Sequence Changes in a Minibinder Against a Corrinoid Adenosyltransferase

The target is a corrinoid adenosyltransferase from Pseudomonadota, and the binder is a minibinder of 75 residues.

Target sequence: MRLGKITTRTGDDGTTGLADGSRLPKDHPRIVAIGSVDELNSHLGLLLTEALPDEVRAELLRIQNDLFDFGGMLATPGAPFDAGKLARLDEAITRYNADLPPLREFILPGGTRAAALCHVSRSVARRAERDFNSLVQNEIAPREGLQYLNRLSDLLFVLCRVLNLAAGQPETLWQR

Starting binder sequence: MTFAEALKMHLLSEAIDFIPKMMFLFLEEEELIEILKEFGISDELSNQVIEAQKKGDFDKIDELLEKVKEEVKNS

Folding the sequences together gives this model.
């Protein structure tokens, strides 16, 4: 007796595939981290629909490409992290922060629409960092990826301030 | 509550360490010195925080943030 071919829909069994051909549950920390990085990149795409200073636009596009590569790294267990990407974030923070006044108080997220969207992206980067940390605690993933997401939220905070300053928009200070 | 009290609350919160990190990185240096003294942080640790801020040493700030949390908890 020959059994008929059983066809399954990809992902119908609550799993998804990785680049190495293995499969994981959709709620596995690696899959969650991939999704969070993709979501972050989508929010940067939304931010990029705004009118932005040319330098900031170029920076965000480079970050989008780096996040695409980051997602590919996550989809390929054992892939190394490119430390040049972290170094680029460090250089950018230093460069952008040089023209900002130091803080003297907490600021609330907001300002122009672009700055508010950048604050949303900053918050999403922090969640992506937490999701990536869950993966690093349990499996093979480069800890430098954790540093990257952590530093990206720092850069996005600085860029929020840059966007408000460029628009002449005072930052909203925390009121006691 | 004062700025220092609010910063201490955020520092001791395990869920929201981003706010104290931004202050350790970007707060005006004299303000940060005063905050650390108000928290009762040792001179040695305070000097390390200020030096790391001046250098923009993000990894060191992350490390020192944890040590400051521990000193505040023990005070």
């Amino acid at each position: 007796m020959r059994l008929g071919k059983i066809t399954t829909r990809t992902g119908d069994d609550g799993t998804t595939g990785l680049a190495d051909g293995s499969r994981l549950p959709k709620d596995h920390p690696r899959i969650v981290a991939i999704g969070s990085v993709d979501e972050l990149n989508s929010h940067l795409g939304l931010l990029l629909t705004e009118a932005l200073p040319d330098e900031v636009r170029a920076e965000l596009l480079r970050i989008q490409n780096d996040l695409f590569d980051f997602g590919g790294m996550l989809a390929t267990p054992g892939a190394p992290f490119d430390a040049g990407k972290l170094a680029r974030l460090d250089e950018a923070i230093t460069r952008y922060n040089a023209d900002l006044p130091p803080l003297r108080e907490f600021i609330l997220p907001g300002g122009t629409r672009a700055a508010a969207l950048c604050h949303v992206s900053r918050s999403v980067a922090r969640r992506a960092e937490r999701d990536f940390n869950s993966l690093v605690q349990n499996e093979i993933a480069p800890r430098e990826g954790l540093q990257y997401l952590n530093r990206l939220s720092d850069l996005l905070f600085v860029l929020c301030r840059v966007l408000n300053l460029a628009a002449g928009q005072p930052e909203t200070l925390w009121q006691r | 509550m004062t700025f220092a009290e609010a910063l201490k609350m955020h520092l001791l919160s395990e869920a929201i360490d981003f706010i104290p990190k931004m202050m350790f990185l970007f707060l005006e240096e004299e303000e940060l010195i005063e905050i650390l003294k108000e928290f009762g942080i040792s001179d040695e640790l305070s000097n390390q925080v200020i030096e790391a801020q001046k250098k923009g040493d993000f990894d060191k700030i992350d490390e020192l943030l944890e040590k400051v949390k521990e000193e505040v908890k023990n005070s």

All the gains, losses and neutral results described here, like the structures themselves, are computed estimates, not measurements.

The first mutant carried F26->Y, in helix 2 of the binder. Were the binder to take on this mutation, the predicted result would be a loss of binding. In the template, which at this point was the starting design, F26 sat among I93, N97, L103, F157 and V158 of the target, and its backbone hydrogen-bonded to the backbone of L103. The mutant could not be placed on the target with any confidence, so the contacts of Y26 are unknown. Tyrosine adds a polar hydroxyl to the ring, which probably suits such a greasy set of neighbors poorly. The template was kept.

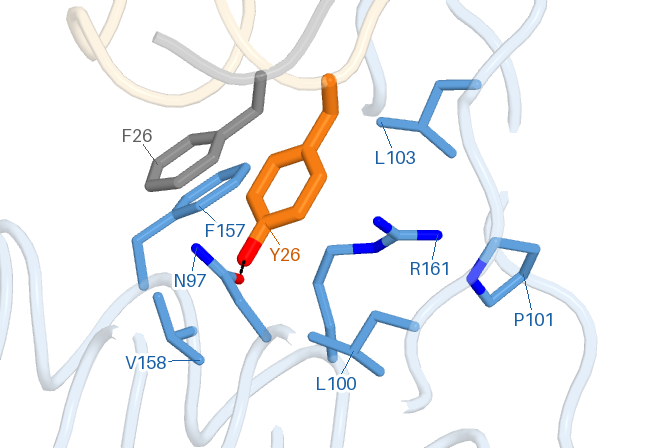
Close-up of F26->Y with target residues N97, L100, P101, L103, F157, V158 and R161; the old side chain is gray, the new one orange and the target's residues blue. Dashes in these pictures mark polar contacts in a single prediction; the description keeps to bonds found in a majority of the models.

The next mutant combined F3->Y in helix 1 with M22->L in helix 2. It was the F3->Y/M22->L variant whose binding was assessed here, and that binding was predicted to be weaker than that of the template. F3 had rested against E105 and F106 of the target, and M22 against D154 and F157. No reliable placement came out for the double mutant. Either mutation, or both, could be to blame, and this result alone cannot separate them. The starting design remained the template.

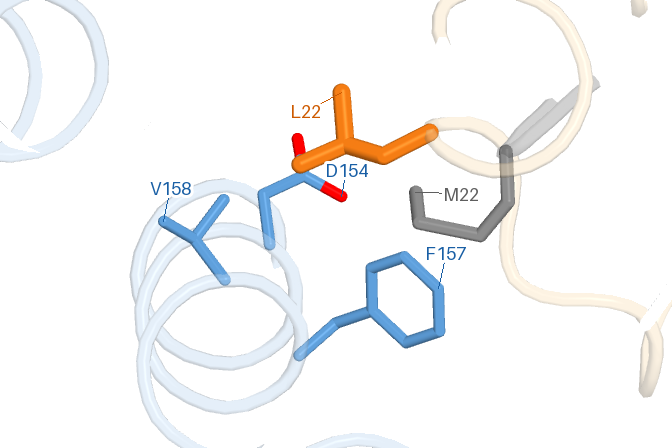
Close-up of M22->L, with target residues D154, F157 and V158.

Then came F18->E, in helix 2, together with E28->L, in the loop that follows it. With F18->E/E28->L, predicted binding came out far weaker than for the template. F18 had lain across R122, R126, S153 and F157 of the target, while E28 had touched P102 and shared a backbone-to-backbone hydrogen bond with L103. Again the mutant had no dependable position on the target. Glutamate's negative charge might have been expected to suit two arginines, but it cannot replace the broad nonpolar surface of a phenylalanine, which may be part of the reason. How much each mutation contributed is unknown, and neither was carried forward.

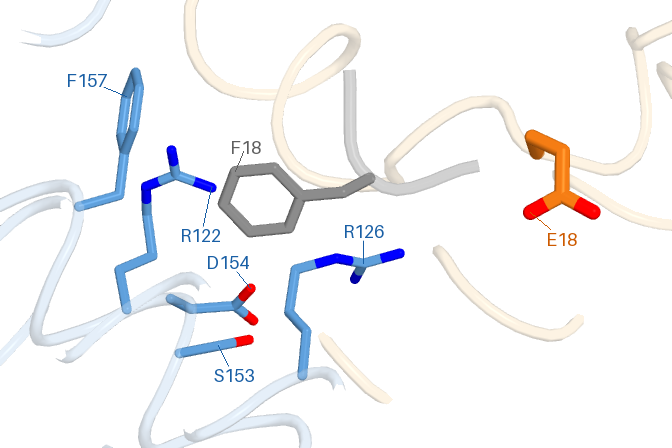
Close-up of F18->E, laid onto the template's pose, with target residues R122, R126, S153, D154 and F157.

T2->K changed a loop residue near the start of the binder. With T2->K installed, the mutant was predicted to prove an inferior binder. T2 had made only marginal contact with W174 and R176 of the target, so little packing was at stake. The placement of the mutant was too uncertain to show where K2 went. A plausible reason for the loss is repulsion, since lysine brings a positive charge close to the positive R176. The template did not change.

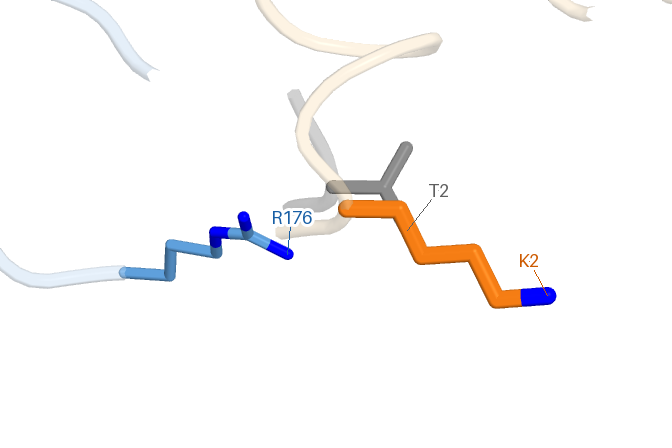
Close-up of T2->K, with target residue R176.

L27->N altered the loop after helix 2. Scoring L27->N suggested poorer predicted binding to the target. In the template L27 lay against R104 of the target; the mutant yielded no pose firm enough to say what N27 did instead. Asparagine is close to leucine in size but polar, and that polarity may be what this position tolerated badly. L27 stayed in the template.

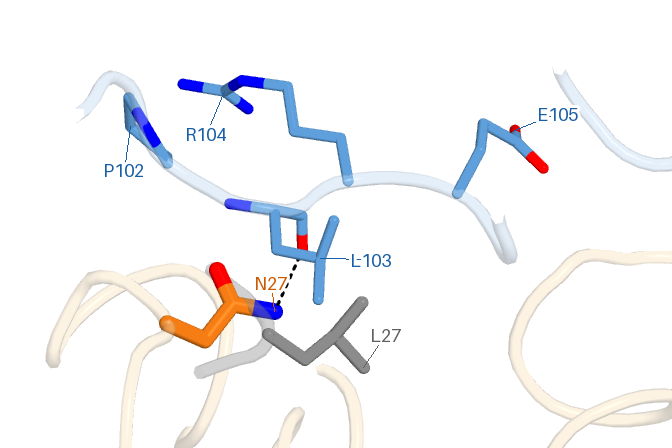
Close-up of L27->N, with target residues P102, L103, R104 and E105.

Position 2 was then revisited with T2->S. Were the binder to take on this mutation, the predicted result would be no real change in binding. S2 kept a slight contact with W174 but no longer reached R176. Serine, like threonine, is small, uncharged and carries a hydroxyl, which probably explains why so little happened. As there was no gain, T2 was retained.

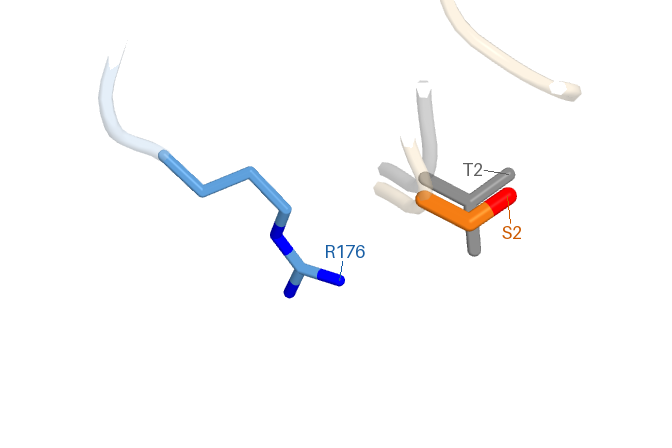
Close-up of T2->S, with target residue R176.

The next mutant paired L27->F in the loop with F58->V in helix 5. It was the L27->F/F58->V variant that was assessed, and its binding was predicted to be weaker than that of the template. F27 reached more of the target than L27 had, touching L103, R104, E105 and F106. V58, however, made only faint contact with R151 and D154, where F58 had packed against D90, I93 and R151. The binder also shifted on the target: F3 lost E105 and F106, A6 lost F106, and L12 moved onto W174 and R176, while K8 came near the like-charged R176. Valine is much smaller than phenylalanine, so lost packing in helix 5 may have contributed, but the two mutations cannot be judged separately. Both were dropped.

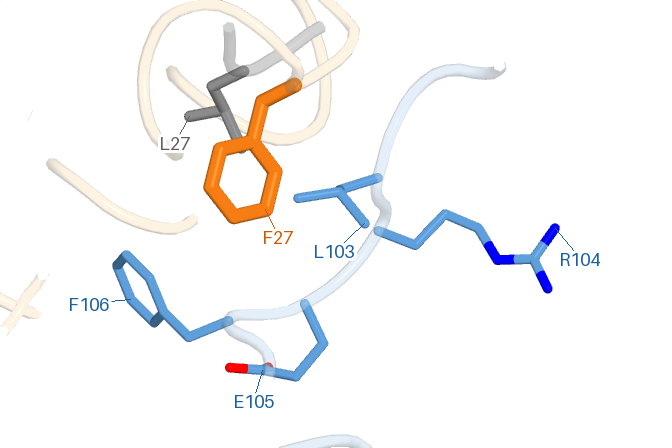
Close-up of L27->F, with target residues L103, R104, E105 and F106.

F3->Y was now made alone. With F3->Y, predicted binding came out weaker than for the template. F3 had packed on E105 and F106 of the target, and the contacts of Y3 could not be established. The ring is retained and only a hydroxyl is added, so the extra polarity beside F106 is the likeliest cause. This also bears on the earlier double mutant: F3->Y was enough by itself to predict a loss, which leaves the effect of M22->L unknown. F3 was kept.

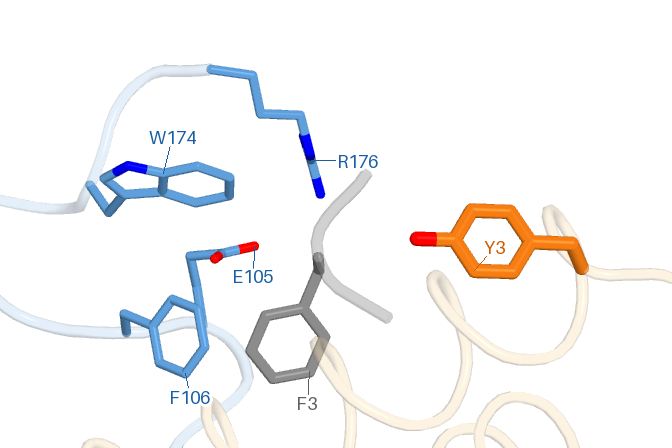
Close-up of F3->Y, laid onto the template's pose, with target residues E105, F106, W174 and R176.

L27->I returned to the loop. With L27->I installed, the mutant was predicted to be an inferior binder. The packing of L27 on R104 gave way to a glancing contact between I27 and P102 and L103 of the target. Isoleucine and leucine have the same atoms and the same greasy character, so the difference presumably lies in the shape of the side chain. L27 stayed in place.

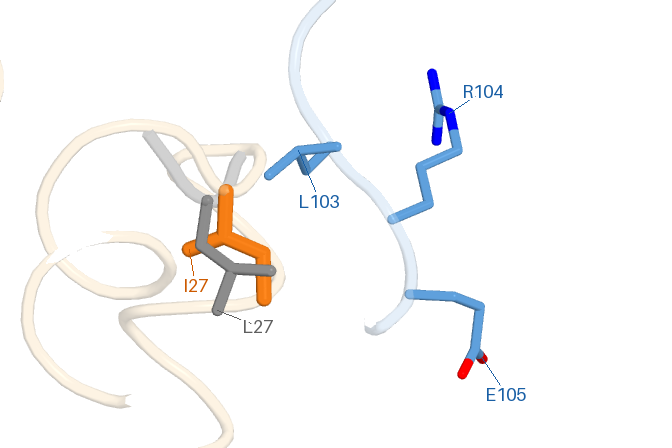
Close-up of L27->I, with target residues L103, R104 and E105.

I19->V shortened a side chain in helix 2. Scoring I19->V suggested essentially unchanged predicted binding to the target. I19 had packed on F106 of the target, and V19 did the same, while L27 of the binder picked up a contact with L103. Both residues are nonpolar and similar in size, which fits the neutral result. The template kept I19.

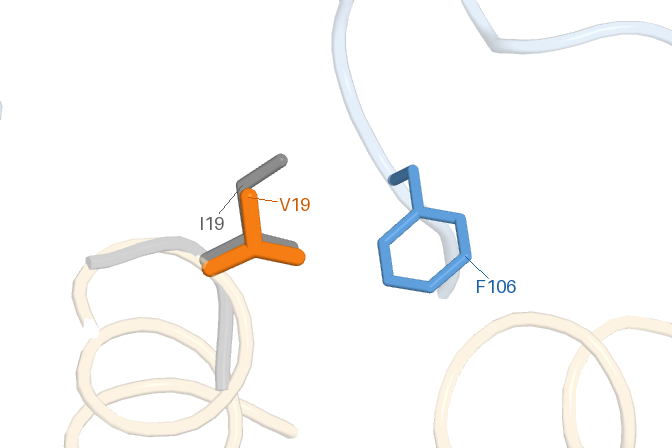
Close-up of I19->V, with target residue F106.

L27->A cut the loop side chain down to a single methyl group. Were the binder to take on this mutation, the predicted result would be an improvement in binding. A27 itself did little, only grazing P102 and L103 of the target where L27 had packed on R104. The gains lay elsewhere in the binder: F3 reached W174, M22 reached F106 and M23 reached L103, although A6 and L7 both lost F106. A small nonpolar residue may have let its neighbors settle more closely. L27->A was carried forward in a new template.

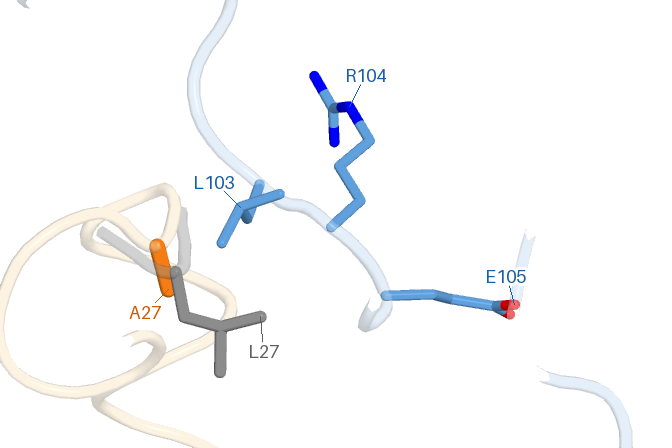
Close-up of L27->A, with target residues L103, R104 and E105.

E31->D, in helix 3, was the next mutation. It was the E31->D variant whose binding was assessed, and that binding was predicted to be weaker than that of the template. E31 packed on R104 of the target, and D31 formed a salt bridge with the same arginine, so the attraction of opposite charges was not lost. What disappeared was the backbone hydrogen bond between E28 of the binder and L103. Aspartate is one carbon shorter, and reaching R104 from there may have disturbed the nearby loop. E31 was retained.

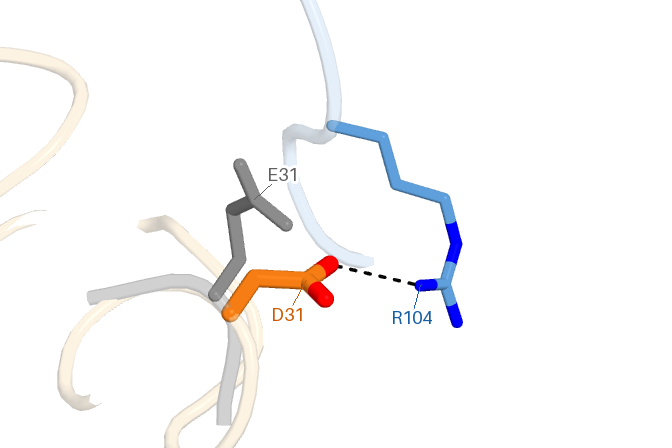
Close-up of E31->D, with target residue R104.

I16->D was made in the loop between helices 1 and 2. With I16->D, predicted binding came out stronger than for the template. Neither I16 nor D16 held a steady contact with the target, so the contacts do not explain the gain. One possibility is that a charged residue simply suits an exposed loop better than a greasy one. The template now carried I16->D as well as L27->A.

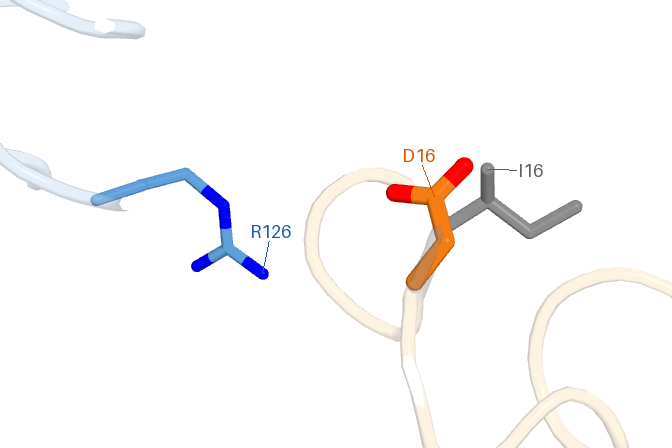
Close-up of I16->D, with target residue R126.

F26->Y was tried again on this improved template. With F26->Y installed, the mutant was predicted to prove a far inferior binder. This time its position was clear. Y26 still packed on I93, N97, F157 and V158 of the target and kept the backbone hydrogen bond with L103, but its side chain no longer packed on L103. Other parts of the binder lost contacts too: the salt bridges from D17 to R126 and from D62 to R151, and the packing of E28 on R104. The added hydroxyl in nonpolar surroundings remains the simplest explanation. F26 was kept.

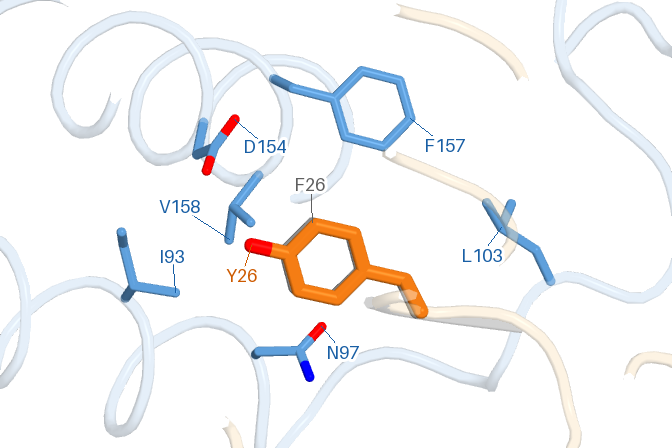
Close-up of F26->Y on the later template, with target residues I93, N97, L103, D154, F157 and V158.

D59->S, in helix 5, removed a negative charge. Scoring D59->S suggested about the same predicted binding to the target. D59 had made a salt bridge with R151 of the target, and S59 made a hydrogen bond to the same residue. One polar interaction took the place of another, which may be why the balance held. With nothing gained, D59 stayed.

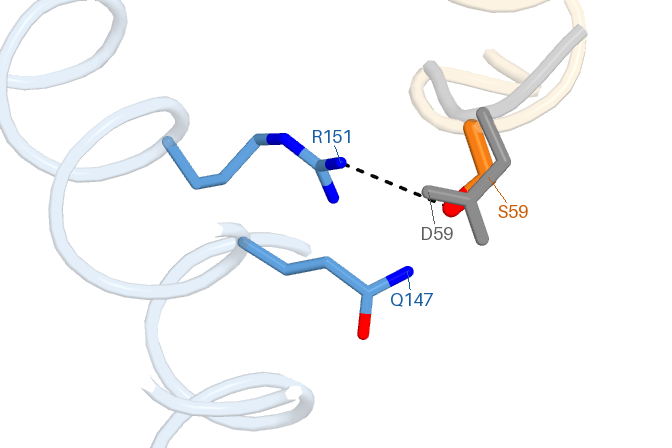
Close-up of D59->S, with target residues Q147 and R151.

The next mutant joined S13->N, in the loop after helix 1, with I33->K, in helix 3. Were the binder to take on S13->N/I33->K, the predicted result would be an improvement in binding. None of the residues involved, old or new, held a steady contact with the target. Elsewhere F18 gained F106, while F26 lost its packing on L103 and E28 lost a salt bridge with R104. These mixed changes do not account for the gain, and the two mutations were not tested apart. Both entered the template.

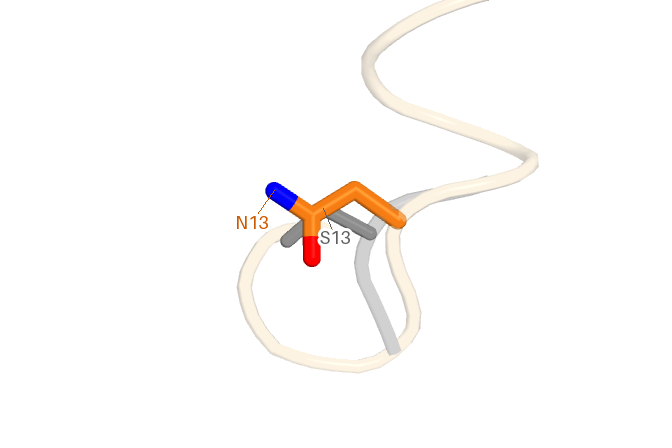
Close-up of S13->N, with no target residue close enough to be drawn.

That mutant was the best of the series, combining L27->A, I16->D, S13->N and I33->K, and its binding was predicted to be far stronger than that of the starting design.

Best binder sequence: MTFAEALKMHLLNEADDFIPKMMFLFAEEEELKEILKEFGISDELSNQVIEAQKKGDFDKIDELLEKVKEEVKNS

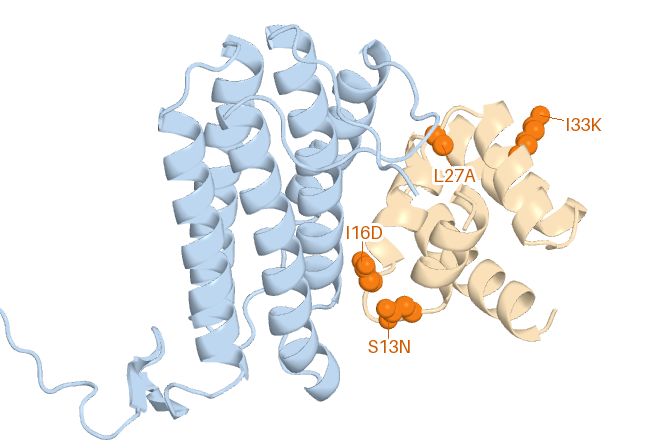
The whole complex, with the target pale blue, the binder pale orange and the side chains that differ from the start shown as orange spheres.

Taken together, the predictions favor a greasy, largely aromatic core on the binder. F26 should stay phenylalanine against I93, N97, F157 and V158 of the target, since tyrosine was predicted to be worse on both templates. F3, near E105, F106, W174 and R176, also favors phenylalanine over tyrosine. Position 19 needs a nonpolar side chain against F106, and isoleucine and valine serve about equally. F18 and F58 appear worth keeping, though each was changed only alongside another mutation.

Around this core, charges should match the target. D17 pairs with R126 and K21 with D154, though neither was varied. Near R104, glutamate at position 31 is favored over aspartate. At position 59, either aspartate or serine can satisfy R151. Position 2 tolerates small, uncharged residues, while lysine beside R176 is best avoided.

In the loop at position 27, small and nonpolar alanine is favored; asparagine and isoleucine were predicted to be worse, as was phenylalanine when combined with F58->V. Away from the contacts, replacing I16 with aspartate was predicted to help, and N13 and K33 helped as a pair, so polar residues are worth trying there, even though the contacts do not show why.